# Nanobody mutations against a DUF1844 domain-containing protein

The target is a DUF1844 domain-containing protein from Actinomycetota.

Target sequence, possibly one domain of the protein: MSNTPDPENSRTNKTNEAGQEKLAELDRLRNEILSSSPEIVIANHCFGLFELAAIYLSDSPPRLRDATLAIDALAGLAGSIKGRLGEYELEILDGISQLRLAFVQMSTLSTETAKTD

Starting nanobody, numbered sequentially along the chain: QVQLVESGGGLVQAGGSLRLSCAASRRTSSILHMAWFRQAPGKEREFVAKIHAYLDTTTYGDSVKGRFTISRDKGKNTVYLQMDSLKPEDTAVYYCAATERSGLLRREEDYDYWGQGTQVTVSS

Computed backbone of the complex, before any changes:
């Protein structure tokens, strides 16, 4: 009954193939994550927030308010898992300190640019 | 494609200094980080230092922290590695690398572009 010459069966097969390809991609991603320690995976997410802050700070003009959100999110995440990232914790804390210094520097440049414009 | 060319390697006495340069073949506006790695004979490639392409934020490997300084010019085409207080264990081929990715970026596979390497030899 459902196995017909009509186009509905053809569309169903096309959808299943696209879905199967997406599932295969998800399985490869799962295996890459599971092959790494959770400390490395979580640290990489922390550096994703670092990069987000860096992107906001490096815009012209710098997006200082958006950068503050990213920096605060990173600091909050690091604080909530304090002591649980082993050797990566110091690098993340150092990254937060460097972002805060860069924020001050970009805030000064933004003020100077607004003055000359 | 980005092409990276290292220079500045050579022979130096222990306690001495050396400065490596890495020139990119063109503007690297899509590059987020540049790094130095090194490989001593019989060892795997080791992370040395990285620098953010926009903010000059830096990260160092533990074995070089306090002795090596990574920097870049304001034109963003050249990255430097100033190596001070050199030790015989710093002897290696030094490689420049670059990536469009974010993350820890401590591993060889995190980097998309590589130079050919420059030899540094520290005699005791």
């Amino acid at each position: 009954m459902s196995n017909t010459p009509d186009p509905e069966n053809s569309r169903t097969n096309k959808t299943n193939e696209a879905g199967q390809e997406k599932l295969a991609e998800l399985d490869r991603l799962r295996n890459e994550i599971l092959s790494s320690s959770p400390e490395i995976v979580i640290a990489n997410h922390c550096f994703g927030l670092f990069e987000l802050a860096a992107i906001y700070l490096s815009d012209s003009p710098p997006r200082l308010r958006d950068a503050t959100l990213a920096i605060d999110a990173l600091a909050g995440l690091a604080g909530s898992i304090k002591g649980r990232l082993g050797e990566y914790e110091l690098e993340i804390l150092d990254g937060i300190s460097q972002l805060r210094l860069a924020f001050v520097q970009m805030s000064t440049l933004s003020t100077e640019t607004a003055k000359t414009d | 494609q980005v092409q990276l060319v290292e220079s500045g390697g050579g022979l130096v006495q222990a306690g001495g200094s050396l400065r490596l340069s890495c020139a990119a073949s063109r503007r690297t506006s899509s590059i987020l980080h540049m790094a130095w790695f090194r490989q001593a004979p019989g060892k795997e490639r080791e992370f040395v230092a990285k620098i953010h392409a926009y903010l000059d934020t830096t990260t160092y490997g533990d074995s070089v922290k306090g002795r090596f300084t990574i920097s870049r010019d304001k034109g963003k085409n050249t990255v430097y590695l100033q190596m001070d207080s050199l030790k015989p264990e710093d002897t290696a081929v030094y490689y420049c690398a670059a990536t469009e990715r974010s993350g820890l970026l401590r591993r060889e596979e995190d980097y998309d572009y590589w130079g050919q390497g420059t030899q540094v030899t520290v005699s005791s």

All structures and binding changes here are computational predictions, with no measurement to confirm them.

## 1. Leu104→Phe

With Leu104→Phe in the binder's CDR3, predicted binding comes out weaker than for the incumbent, the best design so far and at this point the starting sequence. Leucine packs against the target's Ala43, Asn44, Phe47 and Tyr88, and its backbone hydrogen-bonds to Asn44. Phenylalanine looks reasonable for this partly aromatic patch, but the variant has no reliable pose to show what changes.

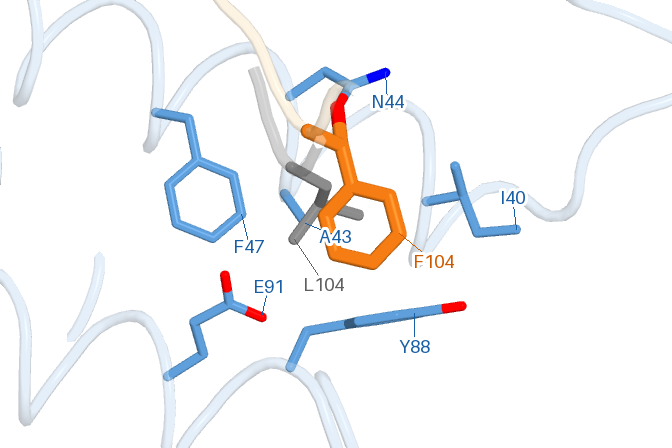
Leu104→Phe near target Asn44, Phe47 and Tyr88, with the old side chain gray, the new one orange and target residues blue. In every panel, a dashed line is a polar contact in that particular model; only those that persist from model to model count as bonds in the text.

## 2. Gly103→Tyr

Flag on Gly103→Tyr in CDR3: predicted affinity loss. The glycine only grazes the target's Asn44 and Phe47, and the tyrosine variant cannot be placed with confidence. The ring may lack room, or the loop may need glycine's backbone freedom.

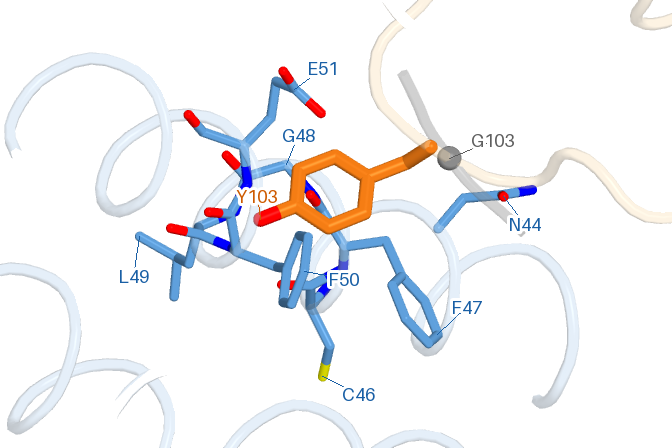
Gly103→Tyr laid onto the earlier design's pose, near target Asn44, Phe47 and Gly48.

## 3. Leu32→Met

If Leu32→Met is made in CDR1, binding is expected to be poorer. Leucine rests against the target's Glu51. Methionine is similarly hydrophobic but longer and more flexible. Its binding geometry is uncertain, so the contacts offer no explanation.

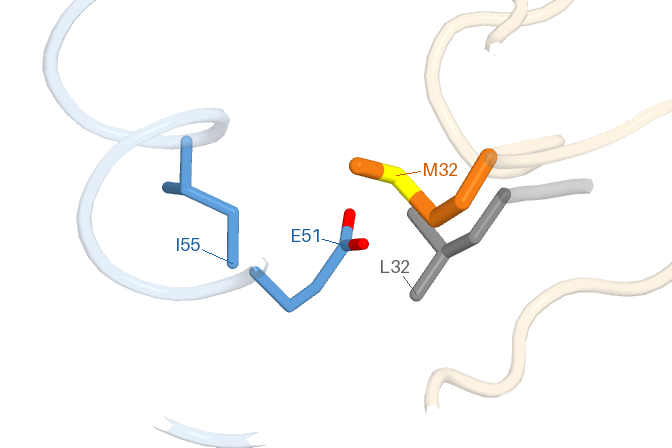
Leu32→Met beside target Glu51 and Ile55.

## 4. Arg106→Leu

The Arg106→Leu variant is predicted to bind the target less well than the incumbent. This CDR3 arginine forms a salt bridge with the target's Glu91, which a neutral leucine cannot do. Losing the charge pair is a plausible cause, although no dependable pose emerges.

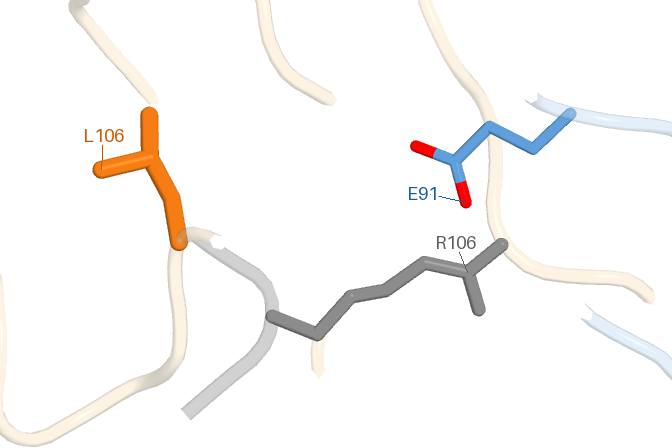
Arg106→Leu laid onto the earlier design's pose, near target Glu91.

## 5. Leu104→Met

With Leu104→Met, modelled binding is weaker than the incumbent's. A flexible chain replaces the branched leucine that sits against the target's Phe47 and Tyr88. The complex is again too uncertain to read, but hydrophobicity alone does not seem sufficient here.

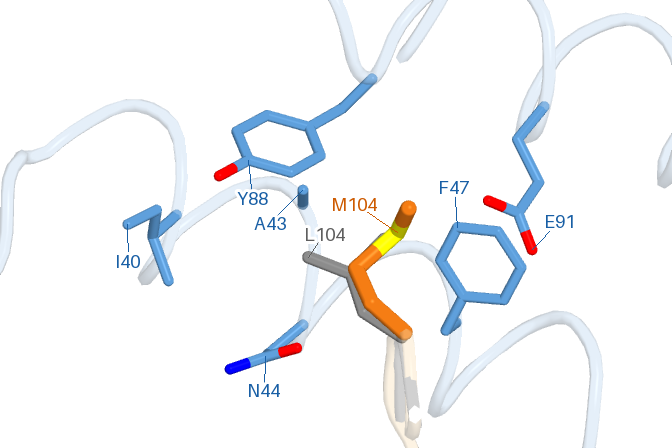
Leu104→Met among target Ala43, Asn44, Phe47 and Tyr88.

## 6. Thr58→Asn

Flag on Thr58→Asn in CDR2: probably little change in predicted affinity. Both residues make a backbone hydrogen bond with the target's Gln98, which may be why swapping one small polar side chain for another matters so little. The starting design remains the incumbent.

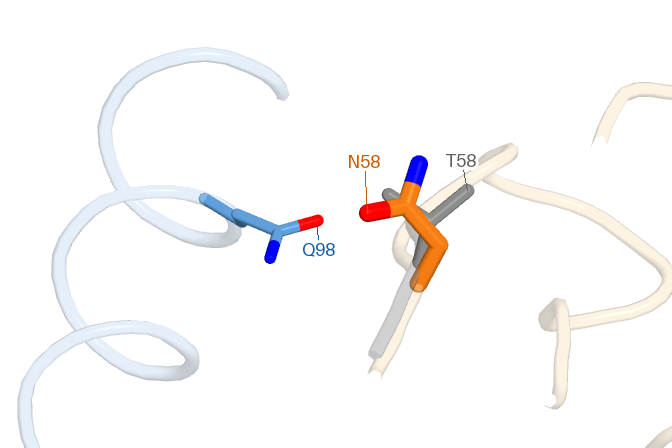
Thr58→Asn next to target Gln98.

## 7. Leu104→Tyr

If Leu104→Tyr is made, binding is predicted to be far better, and this design becomes the incumbent. Tyrosine keeps leucine's packing against the target's Phe47 and Tyr88, along with the backbone hydrogen bond to Asn44. It gives up packing on Ala43 and Asn44 and reaches Ile40 and Glu91 instead.

Phenylalanine differs only by the hydroxyl and fared worse than leucine, so I would infer that the polar tip matters. It could suit a hydrophobic patch bordered by a glutamate, though no hydrogen bond from the hydroxyl is seen.

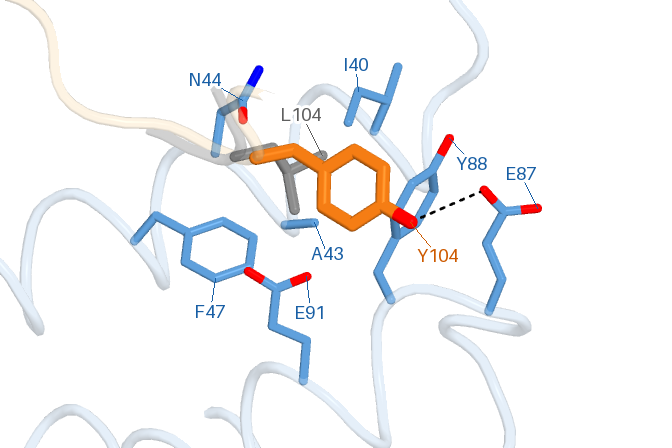
Leu104→Tyr among target Ile40, Asn44, Phe47, Tyr88 and Glu91.

## 8. Thr59→Val

The Thr59→Val variant is a far worse predicted binder than the Tyr104 incumbent. Both side chains pack against the target's Glu91 from CDR2, so the contacts do not explain the drop. Valine has nearly the same shape but puts a methyl where the hydroxyl was, which may be unwelcome beside a carboxylate.

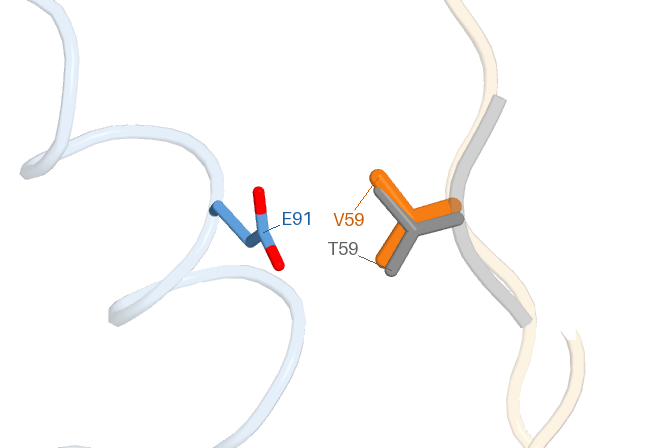
Thr59→Val beside target Glu91.

## 9. Thr58→Pro

With Thr58→Pro, computed binding comes out weaker than for the incumbent. The backbone hydrogen bond to the target's Gln98 disappears, and proline makes no lasting contact in its place. Nearby, the binder's Leu55, Thr57 and Thr59 lose their packing on target Leu57, Phe50 and Glu91, respectively. Since asparagine was tolerated, proline's constrained backbone probably disturbs this whole stretch of CDR2.

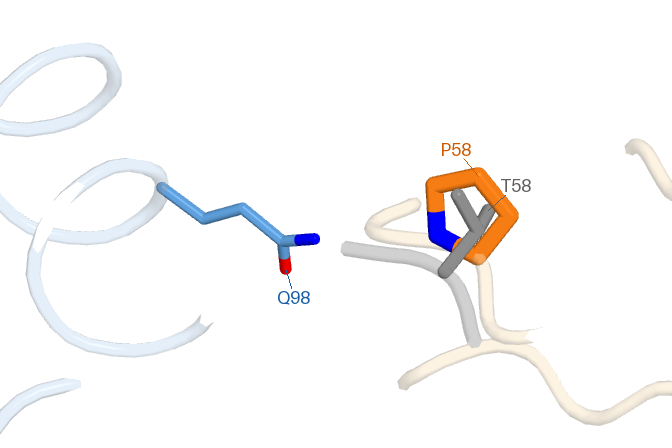
Thr58→Pro next to target Gln98.

## 10. Arg106→Lys

Flag on Arg106→Lys: affinity is predicted to fall. Lysine preserves the salt bridge with the target's Glu91, but the binder's Tyr104 loses contact with target Ile40. Taken with the leucine result, this suggests that charge is only part of the job. Arginine's reach and broad guanidinium group may also help position CDR3.

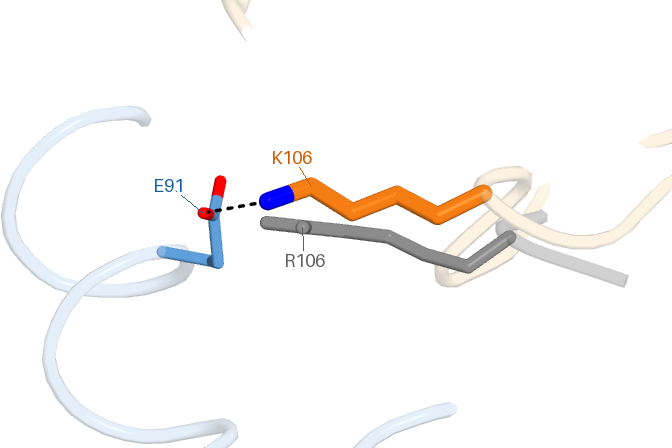
Arg106→Lys near target Glu91.

## 11. Ser102→Asn

If Ser102→Asn is made in CDR3, binding is expected to be much poorer. Serine sits against the target's Glu51, whereas the asparagine variant finds no trustworthy pose. Asparagine is still polar, so its extra bulk is one possible cause.

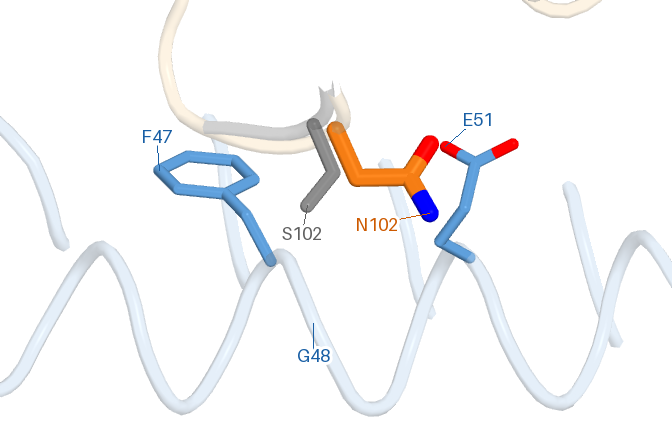
Ser102→Asn laid onto the earlier design's pose, near target Phe47, Gly48 and Glu51.

## 12. Ser102→Ala

The Ser102→Ala variant is modelled as a worse binder than the incumbent, by a smaller margin than with asparagine. Alanine still packs against the target's Glu51 but lacks a hydroxyl to offer the carboxylate. Together, the two mutations suggest a preference for something both small and polar.

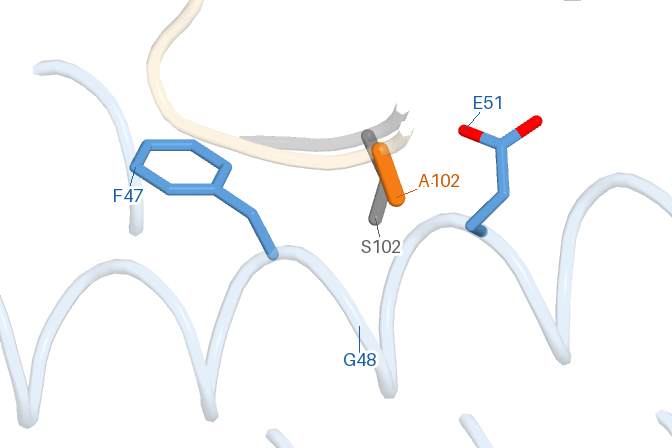
Ser102→Ala near target Phe47, Gly48 and Glu51.

## 13. Gly103→Tyr with Tyr104 present

With Gly103→Tyr added to the Tyr104 incumbent, predicted binding is far weaker. Glycine's light contact with the target's Asn44 and Phe47 again gives way to an uncertain complex. Seeing this on both backgrounds supports the idea that glycine's sparse contacts do not signal room for a ring.

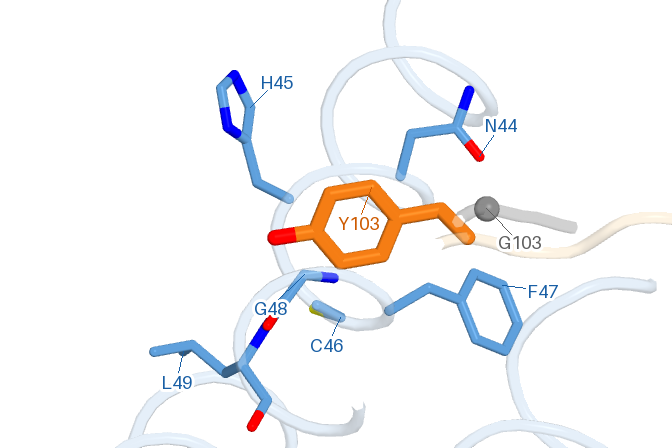
Gly103→Tyr laid onto the earlier design's pose, near target Asn44, His45 and Phe47.

## 14. Tyr104→Ile

Flag on Tyr104→Ile: a large predicted affinity loss. Isoleucine keeps the packing against the target's Ile40, Phe47 and Tyr88 and the backbone bond to Asn44, and it adds packing on Ala43 and Asn44. However, it no longer reaches Glu91. Touching more residues apparently does not make up for losing the ring and its polar tip.

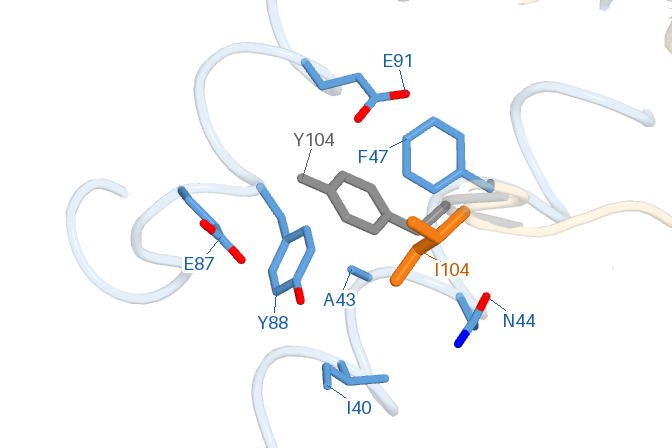
Tyr104→Ile among target Ile40, Ala43, Asn44, Phe47, Tyr88 and Glu91.

## 15. Tyr104→Trp

If Tyr104→Trp is made, binding is predicted to be far poorer. Tyrosine spans the target's Ile40, Phe47, Tyr88 and Glu91, while the tryptophan variant has no convincing placement. The indole may be too wide, or its polar NH may be in the wrong place to substitute for the hydroxyl.

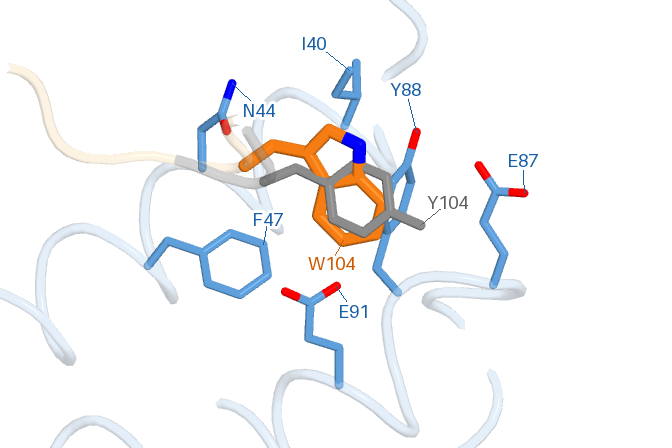
Tyr104→Trp among target Ile40, Phe47, Tyr88 and Glu91.

## 16. Leu32→Pro

The Leu32→Pro variant is a better predicted binder than the incumbent and replaces it, carrying Tyr104 forward. Leucine's packing on the target's Glu51 is gone, and proline has no steady target contact. Meanwhile, the binder's Tyr54 in CDR2 gains packing against target Glu51, Ala54 and Ile55. Two hydrogen bonds are lost, from binder His52 to target Glu51 and from the binder's Thr58 backbone to target Gln98.

The benefit therefore looks indirect. A compact, rigid proline may reshape CDR1 or clear space for Tyr54, which the longer methionine would be unlikely to do.

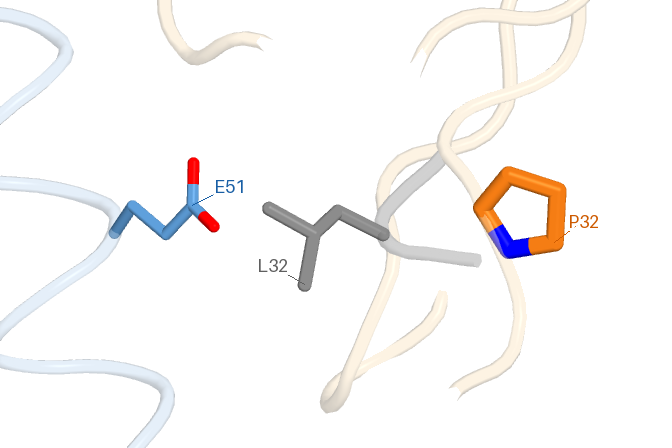
Leu32→Pro near target Glu51.

## 17. Lys50→Arg

With Lys50→Arg in CDR2, computed binding comes out far weaker than for the Pro32/Tyr104 incumbent. The salt bridge with the target's Glu91 survives, but the binder's Leu55 and Thr57 lose their packing on target Leu57 and Phe50. The bulkier arginine may keep the charge pair at the cost of displacing the loop.

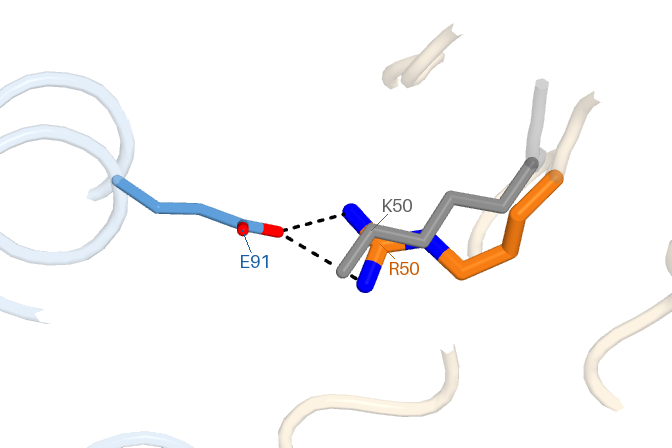
Lys50→Arg near target Glu91.

## What this target wants from a binder

The best design combines Leu104→Tyr and Leu32→Pro. It is predicted to bind far better than the starting nanobody, with moderate confidence in the modelled interface.

Final sequence: QVQLVESGGGLVQAGGSLRLSCAASRRTSSIPHMAWFRQAPGKEREFVAKIHAYLDTTTYGDSVKGRFTISRDKGKNTVYLQMDSLKPEDTAVYYCAATERSGYLRREEDYDYWGQGTQVTVSS

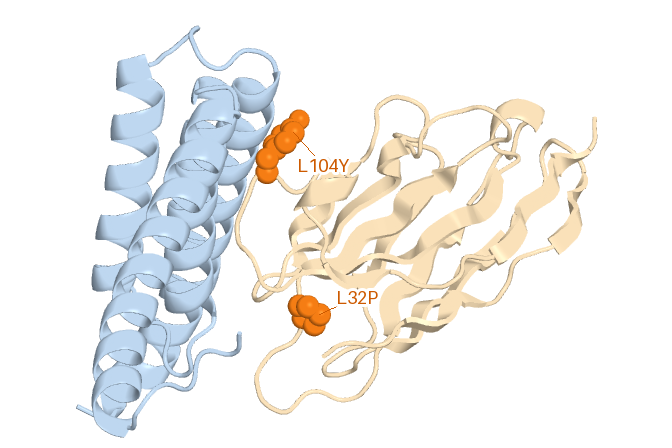
The final complex, with the target pale blue, the binder pale orange and the Pro32 and Tyr104 side chains as orange spheres.

The predictions favor a binder that covers the hydrophobic parts of this helical surface while giving its two contacted glutamates polar partners. At binder position 104, that means tyrosine, lying against target Ile40, Phe47, Tyr88 and Glu91 with a backbone hydrogen bond to Asn44. Neither the other aromatics nor the aliphatic residues tried match it.

Target Glu91 pairs with binder Lys50 and Arg106, and each position prefers its own basic residue. Binder Thr59 is favored over valine alongside them. Target Glu51 takes hydrogen bonds from binder His33 and Ser102 in the final model, and position 102 does best with the small hydroxyl side chain.

Proline is favored at binder position 32, apparently because it helps Tyr54 settle against target Glu51, Ala54 and Ile55. The binder's His52, Leu55 and Thr57 cover target Phe50, Ala54, Leu57, Ser58 and Gln98, while its Arg107 packs on target Ile40. These last positions, like His33 and Tyr54, were never mutated, so their preferences remain open.

The predictions argue against bulk at binder positions 102 and 103, proline at 58, methionine at 32, and removing hydroxyls or positive charge next to the glutamates. Even a conservative swap that keeps its own contact can cost packing elsewhere.